User: The target is a DUF3303 domain-containing protein from Alcaligenaceae, possibly a single domain of it: MKTYVALMFAKPEDIGTYGKEVAAAIKSVAGSRMIYVEGGAHMVAIGFATNVEEALIRSTFAKLGRSEQRTWVLPLDSAVHIDQALMDWARKQVPVSPFST
The starting design is a 94-residue minibinder: SEEEFERIFREVIEITREYGREVGNGEFFDEVVEAVRAAKERNRRAGIVREVELDIKARSEEEVDQAVDLFFTLIERFPGVFFRFDIEYVPENN

Folding the sequences together gives this model.
Amino acid sequence: MKTYVALMFAKPEDIGTYGKEVAAAIKSVAGSRMIYVEGGAHMVAIGFATNVEEALIRSTFAKLGRSEQRTWVLPLDSAVHIDQALMDWARKQVPVSPFST
Amino acid sequence: SEEEFERIFREVIEITREYGREVGNGEFFDEVVEAVRAAKERNRRAGIVREVELDIKARSEEEVDQAVDLFFTLIERFPGVFFRFDIEYVPENN
Repeated sequence: MKTYVALMFAKPEDIGTYGKEVAAAIKSVAGSRMIYVEGGAHMVAIGFATNVEEALIRSTFAKLGRSEQRTWVLPLDSAVHIDQALMDWARKQVPVSPFST
Repeated sequence: SEEEFERIFREVIEITREYGREVGNGEFFDEVVEAVRAAKERNRRAGIVREVELDIKARSEEEVDQAVDLFFTLIERFPGVFFRFDIEYVPENN
């Protein structure tokens, strides 16, 4: 299980519609059980966790985005710095140990 | 800015209730309203005006979708406000 962040950019008037399209793409690779959303009208971060291979994630997100719409998907384990609330959420998605409980 | 603080939370509650009526899930969105009230009290203590942070428990995939839909509705309506939804899917019964 790996955790990712999708960073979404769109015009303010498009963020609602585009955001729903991005969320549907995330659902297709991660389901609805492990989702975290934050941001405002100019940028949104969506956290998700999945066992799906990165190649399938890449192909899923490559289909998104029209003029001036972008989504970047980054593994959280390669982040130099990330918001603490997102990291706390990500830590909850991965079991501490199979032998701890 | 106490007026802005009260306006933001009042309007967020109103929109959340309206959305619950539109989708026919008043029970779930009444719980979300309670989360908004709890966030308001936390922010009052911390002196935070333009953030809304919610922990939401959803009992179905539909409720997760509805919560995400609400999130994008709110960020369009409040461009100067930061929103954070932590949506936990906890399937009900069975």
Where do they meet?

Reply: The site combines a target strand, Arg33 to Glu38, with a helical face bearing Ile15, Gly19, Lys20, Ala23 and Lys27. The binder's second strand pairs with that strand through backbone hydrogen bonds. Its third helix supplies Phe71 and Phe72 for packing, and Glu61, Asp65 and Asp69 for salt bridges to the two target lysines. All structures and outcomes here are computed, so they are plausible predictions that no measurement has confirmed.

User: What does V64Y+F85L+Y89R do in the first trial?

Reply: It is predicted to strengthen binding and becomes the baseline, the design that further replacements build on. On the binder's helix, Tyr64 keeps valine's contact with target Ser32 and also reaches Ile35. On its strand, Arg89 adds hydrogen bonds to target Ser32 and the Arg33 backbone, while Leu85 retains the backbone bond to target Val37 but stops packing against it. The gains probably outweigh the losses, though no single replacement can take the credit.

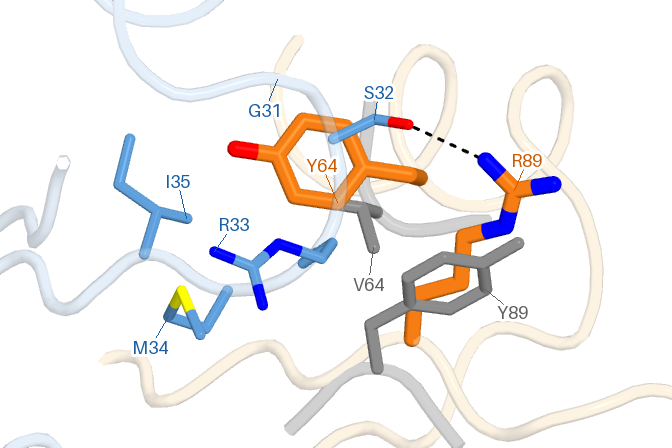
V64Y and Y89R beside target Ser32, Arg33 and Ile35, with old side chains gray, new ones orange and target residues blue. The close-ups each come from a single predicted structure, whose polar contacts are dashed; a bond that most other predictions lack is treated as absent in the text.

User: What about F72Y+V81Y?

Reply: It ranks far lower than the baseline, and the binder cannot be placed reliably. Binder Phe72 normally rests among target Met8, Gly16, Gly19, Lys20 and Val44, while the binder's loop residue Val81 only grazes target Gly39 and Gly40. Without a dependable structure, the cause stays open.

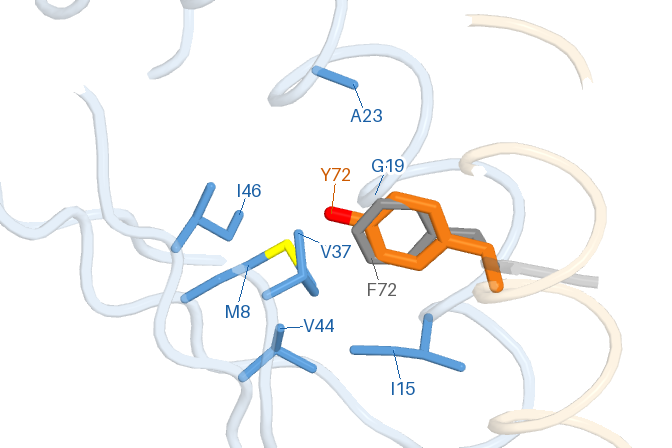
F72Y with target Met8, Ile15, Gly19 and Val44.

User: And E61S+V81Y?

Reply: This pair scores below the baseline. Binder Ser61 gives up glutamate's salt bridge to target Lys27, and Tyr81 gains nothing over valine. Binder Ile87 also loses its backbone bond and packing with target Ile35. Either loss could contribute.

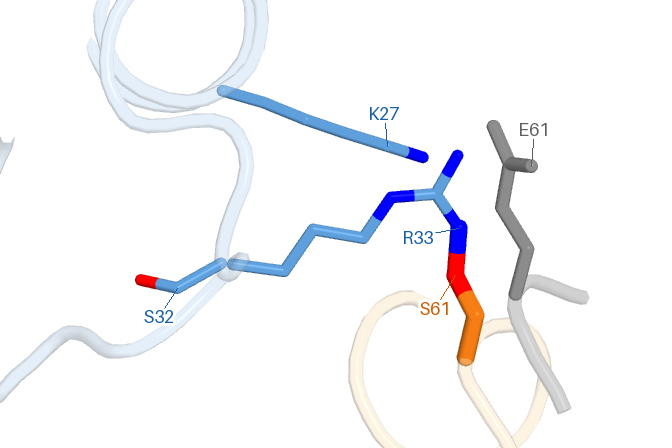
E61S near target Lys27, Ser32 and Arg33.

User: How does I87M+R89T fare?

Reply: The modelled interaction gets weaker. Binder Met87 lacks isoleucine's hold on target Ile35 and merely brushes Ser32 and Met34. Binder Thr89 still bonds to target Ser32 but lets go of Arg33. Both positions lose backbone bonds, suggesting that this end of the strand pairing frays.

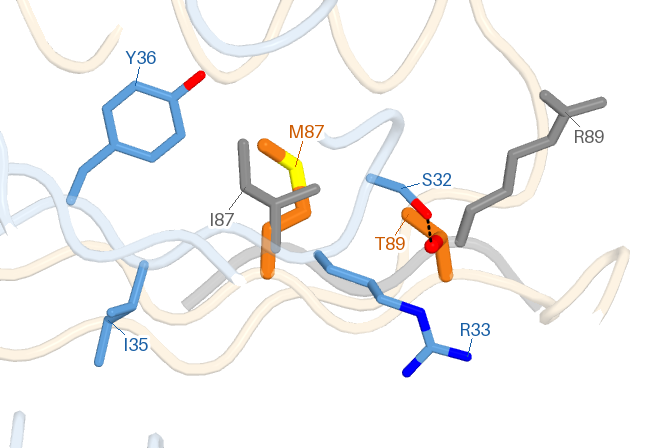
I87M and R89T along target Ser32, Arg33 and Ile35.

User: What happens with D65N+F71Y?

Reply: It comes out behind in the prediction. Binder Tyr71 keeps its contact with target Val37, adding Val44 and a hydrogen bond to the Gly39 backbone. However, binder Asn65 reduces the salt bridge with target Lys27 to a hydrogen bond, and binder Asp69 stops packing against target Lys20. The lost charge may cost more than the hydroxyl returns.

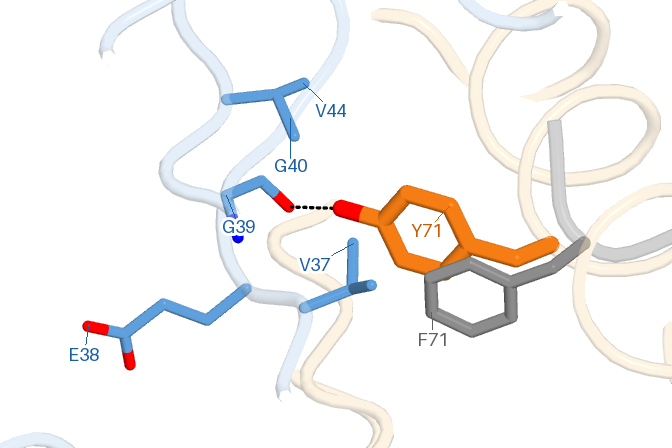
F71Y beside target Val37, Gly39 and Val44.

User: What does E61S+F72Y give?

Reply: It comes out ahead in the prediction and becomes the baseline. Binder Ser61 hydrogen-bonds to target Lys27 in place of the salt bridge. Binder Tyr72 keeps target Met8 and Gly19, trading Gly16, Lys20 and Val44 for Ile15. The whole binder also moves: its Tyr64 leaves target Ser32 and Ile35 to lie against Ala23 and Lys27, bonding to the Ala23 backbone. The strands now pair one residue over, with binder Leu85 opposite target Tyr36.

Each replacement loses when combined with V81Y, so either that loop change is harmful or these two need each other.

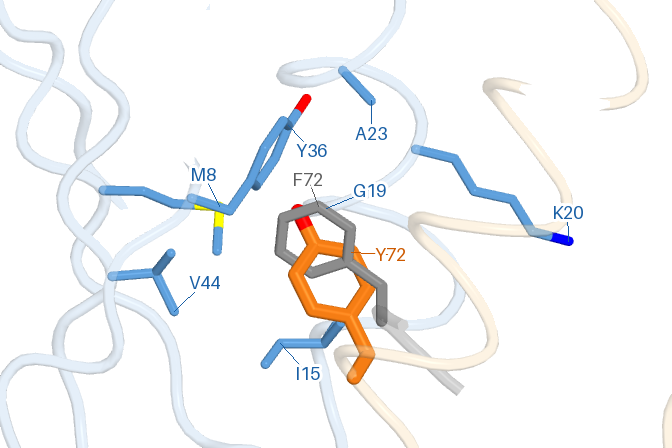
F72Y amid target Met8, Ile15, Gly19 and Lys20.

User: How about Y72L+L85F?

Reply: It is predicted to weaken binding greatly. Binder Leu72 touches target Gly19 and Lys20 but loses Met8 and Ile15. Binder Phe85 pairs with target Val37 instead of Tyr36, and in the shifted complex binder Tyr64 leaves target Ala23 and Lys27. The pair seems to undo the new arrangement.

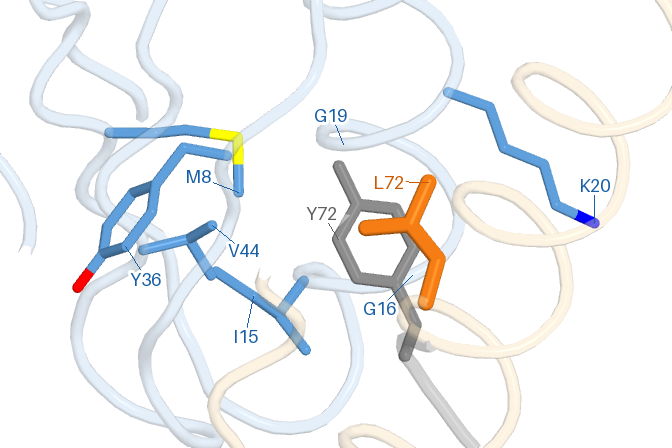
Y72L with target Met8, Ile15, Gly19 and Lys20.

User: And F71L+E88A?

Reply: It scores far below the baseline, with no trustworthy bound structure. In the baseline, binder Phe71 spans target Tyr36, Val37, Glu38 and Val44, and binder Glu88 leans on target Arg33. Shrinking both plausibly removes too much packing.

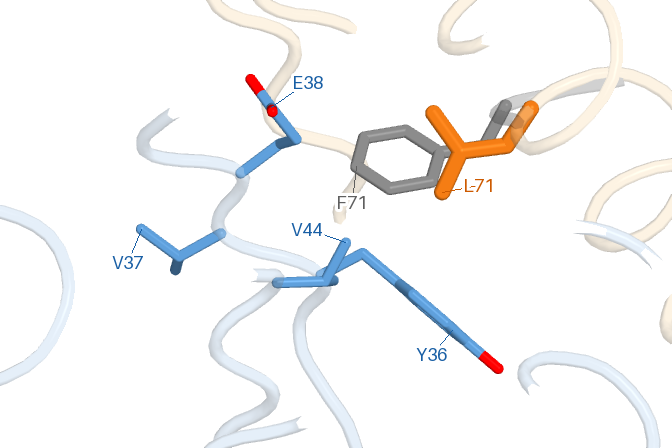
F71L facing target Tyr36, Val37, Glu38 and Val44.

User: Where does Y72L+L85F+R89F land?

Reply: It ranks lower than the baseline. Binder Leu72 again loses target Met8 and Ile15, but binder Phe85 stays paired with target Tyr36. Binder Phe89 drops arginine's bonds to the target's Lys27 and Gly31 backbone while still packing against Lys27 and Met34. The setback is smaller than with Y72L+L85F alone, so R89F appears helpful in this setting, perhaps by holding the strands in register.

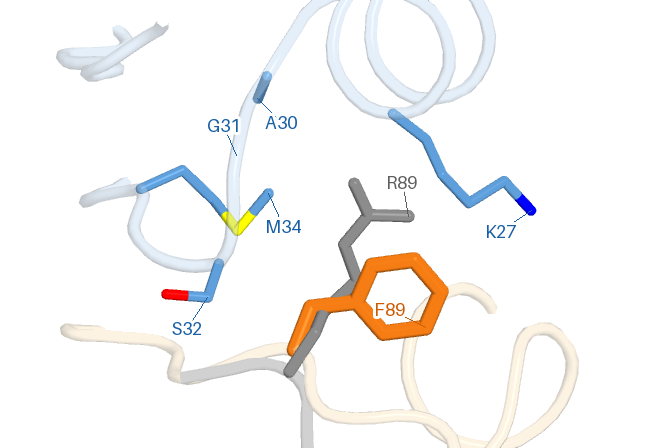
R89F near target Lys27, Ser32 and Met34.

User: What is the effect of Y64W+L85Y?

Reply: The modelled interaction gets much weaker. Binder Tyr64 fits among target Ala23, Lys27, Met34 and Tyr36, hydrogen-bonding to Tyr36 and the Ala23 backbone. Tryptophan makes neither bond and touches only target Ser32 and Met34. Binder Tyr85 preserves the backbone pairing, which makes position 64 the likelier cause.

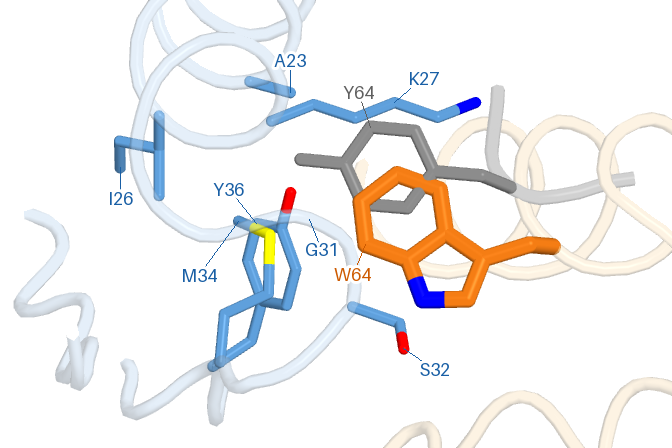
Y64W among target Ala23, Lys27, Met34 and Tyr36.

User: What about T73V+R89Y?

Reply: It scores above the baseline, and both replacements are carried forward. Binder Tyr89 gives up arginine's side-chain hydrogen bonds but keeps the packing with target Lys27 and Met34 and the backbone bond to Ser32. A neutral ring may suit methionine and lysine's hydrocarbon stem better than another positive charge does. Binder Asp69 also gains a salt bridge to target Lys20. Binder Val73, like the threonine before it, sits in the helix without lasting target contact, so contacts cannot explain any share it has.

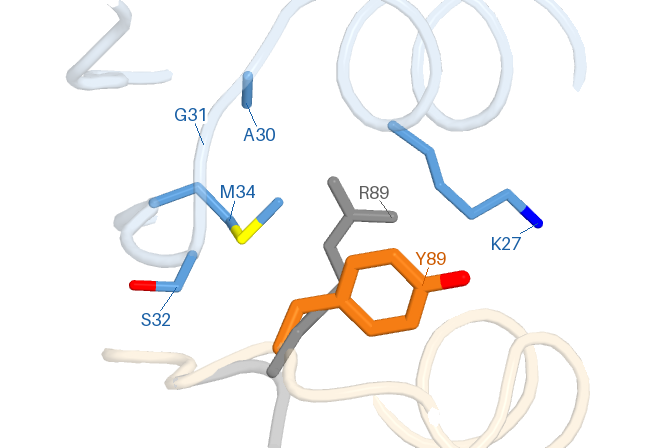
R89Y near target Lys27, Ser32 and Met34.

User: How does Y64S+Y89W do?

Reply: It comes out far behind in the prediction. Binder Ser64 only skims target Lys27 and Met34, losing tyrosine's packing and hydrogen bonds. Binder Trp89 keeps target Lys27 but loses Met34. Together they probably leave the surface between the target's helix and strand poorly covered.

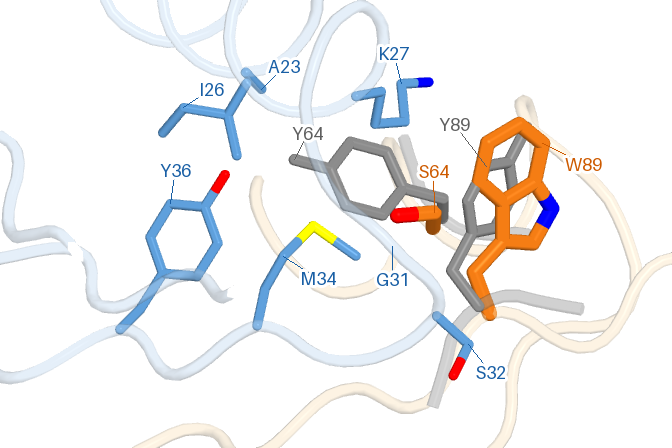
Y64S and Y89W with target Ala23, Lys27, Met34 and Tyr36.

User: And S61K+L85W?

Reply: It ranks far lower, and no convincing complex emerges. Lysine would put a positive charge where binder Ser61 bonds to target Lys27, and tryptophan might crowd the pairing of binder Leu85 with target Tyr36. Both ideas are inferred from the baseline structure.

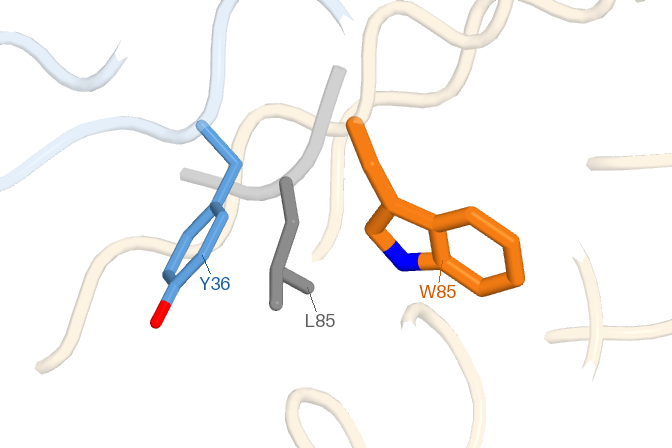
L85W beside target Tyr36.

User: What comes of V68S+F82Y+L85I?

Reply: It is predicted to weaken binding. On the binder's helix, Ser68 still touches target Tyr36, and on its strand Ile85 keeps the backbone bond to that residue. Binder Tyr82 retains target Glu38, adding Val37 and a hydrogen bond to target Asp83. These contacts do not explain the decline, although burying a polar serine could carry a cost.

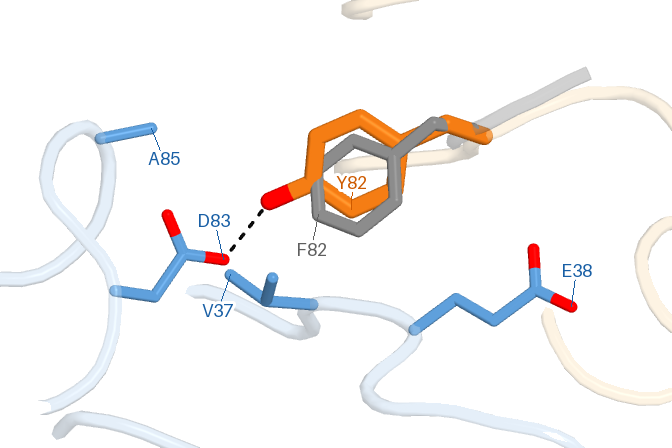
F82Y with target Val37, Glu38 and Asp83.

User: How about E76D+L85F+I87S?

Reply: It scores far below the baseline, leaving the binder's placement uncertain. Binder Glu76, on the helix, has no persistent contact to lose, whereas Leu85 and Ile87 both pair with the target strand. Serine would likely forfeit isoleucine's hydrophobic packing against target Met34 and Tyr36, but its effect is not isolated.

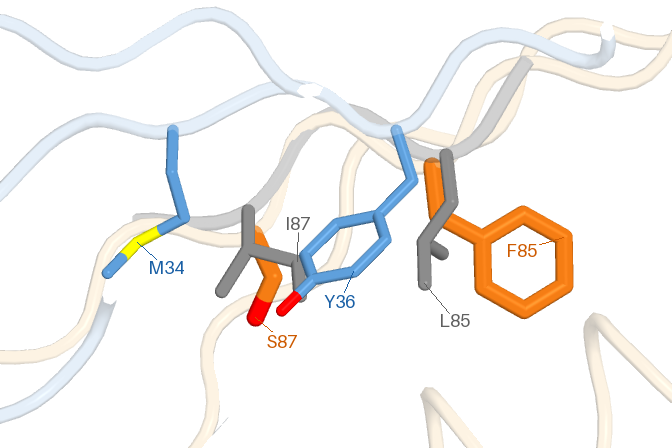
I87S and L85F laid onto the earlier design's pose, beside target Met34 and Tyr36.

User: What does Y64W+E76D do?

Reply: The modelled interaction gets far weaker. Binder Trp64 packs against target Ile26, Lys27 and Met34 but lacks tyrosine's bonds to Ala23 and Tyr36. Binder Tyr89 loses target Lys27 and Met34, possibly displaced by the larger ring. Binder position 76 has no stable contact either way, so suspicion again falls on tryptophan.

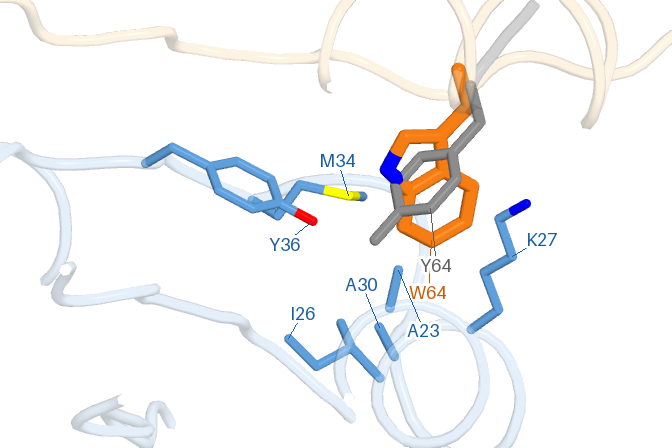
Y64W among target Ile26, Lys27, Met34 and Tyr36.

User: And I87A+E88D?

Reply: It comes out far behind in the prediction, without a reliable docking arrangement. Both binder side chains get shorter, where Ile87 covers target Met34 and Tyr36 and Glu88 meets target Arg33. The backbone pairing may need this side-chain support.

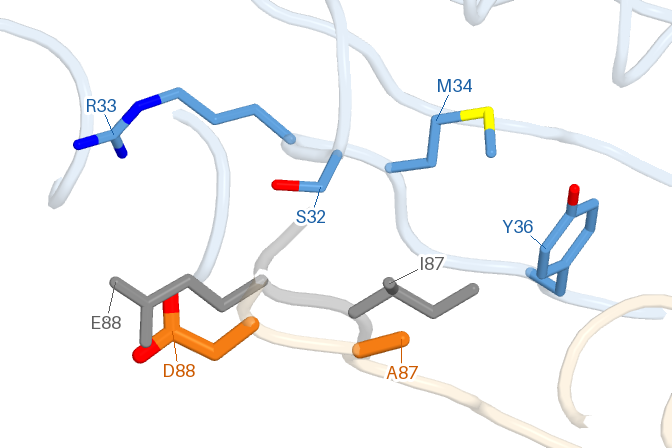
I87A and E88D along target Arg33, Met34 and Tyr36.

User: What happens with V68F+L85M?

Reply: It is predicted to weaken binding sharply. Binder Phe68 exchanges valine's contact with target Tyr36 for Ala23, Ile35, Val37 and Ile46. The binder shifts, its Met85 pairs with target Val37, and its Tyr64 loses target Met34 and Tyr36. The new contacts apparently fail to repay the disruption around Tyr36.

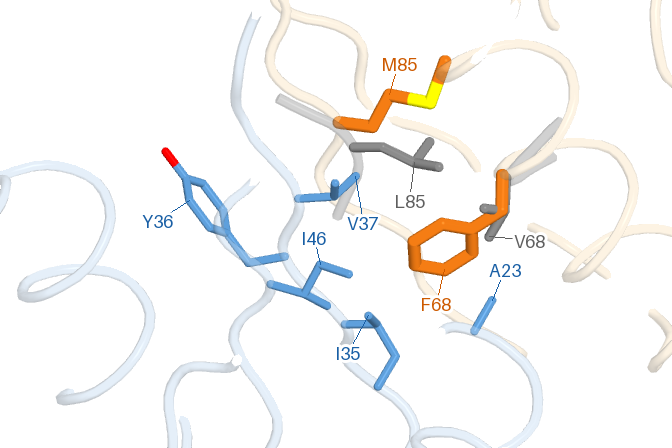
V68F and L85M with target Ala23, Ile35, Tyr36 and Val37.

User: How does F71L+Y72W+Y89S fare?

Reply: It ranks far lower than the baseline. Binder Trp72 gains target Gly16, Lys20 and Val44 while losing Ile15. Binder Leu71 keeps only target Val37, and binder Ser89 loses its packing and its backbone bond to target Ser32. As the binder moves, its Tyr64 loses its hydrogen bonds too. One larger ring seemingly cannot make up for two removed elsewhere.

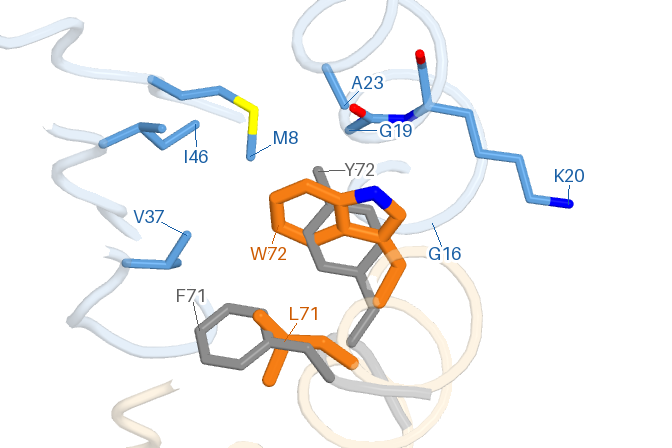
Y72W and F71L near target Met8, Gly19, Lys20 and Val37.

User: Which design is best overall, and what does this target want?

Reply: The best is the baseline reached with T73V+R89Y: SEEEFERIFREVIEITREYGREVGNGEFFDEVVEAVRAAKERNRRAGIVREVELDIKARSSEEYDQAVDLFYVLIERFPGVFFRLDIEYVPENN

It ranks far higher than the start, and its interface is predicted with confidence. Its net replacements are E61S+V64Y+F72Y+T73V+F85L, since position 89 returns to tyrosine.

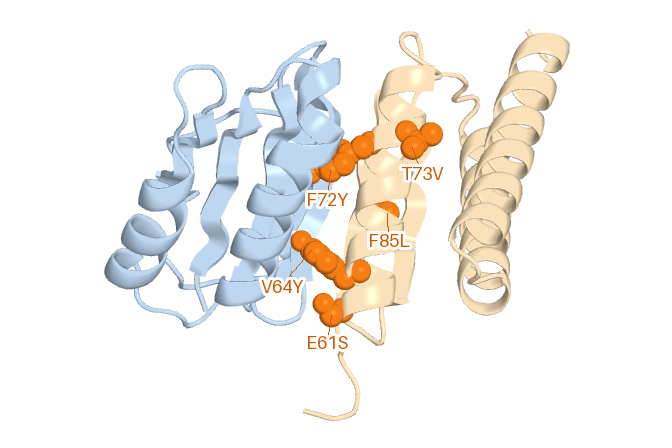
The final complex, with the target pale blue, the binder pale orange and side chains that differ from the start as orange spheres.

The predictions favor a binder strand paired with the target from Ser32 to Glu38, beside a helix carrying aromatic side chains. Because replacements come in groups, the preferences at single positions are inferences.

On the binder's helix, they favor Tyr64, whose ring and hydroxyl link target Ala23 and Tyr36, Phe71 across the target strand, and Tyr72 against target Met8, Ile15 and Gly19. That last tyrosine helps in a trial that also brings in binder Ser61. A compact binder Val68 suits target Tyr36, while binder Asp65 and Asp69 complement target Lys27 and Lys20.

On the binder's strand, they favor Leu85 opposite target Tyr36, branched hydrophobic Ile87 over target Met34 and Tyr36, and a ring such as Tyr89 against target Lys27 and Met34.

The predictions argue against shrinking binder positions 64, 71, 72 or 87, and against tryptophan at 64, tyrosine at 81, lysine at 61 or losing the charge at 65. Aromatic replacements at 68 or 85 also appear only in losing trials. Added bulk seems useful only where it preserves the strand pairing and the fit of binder Tyr64.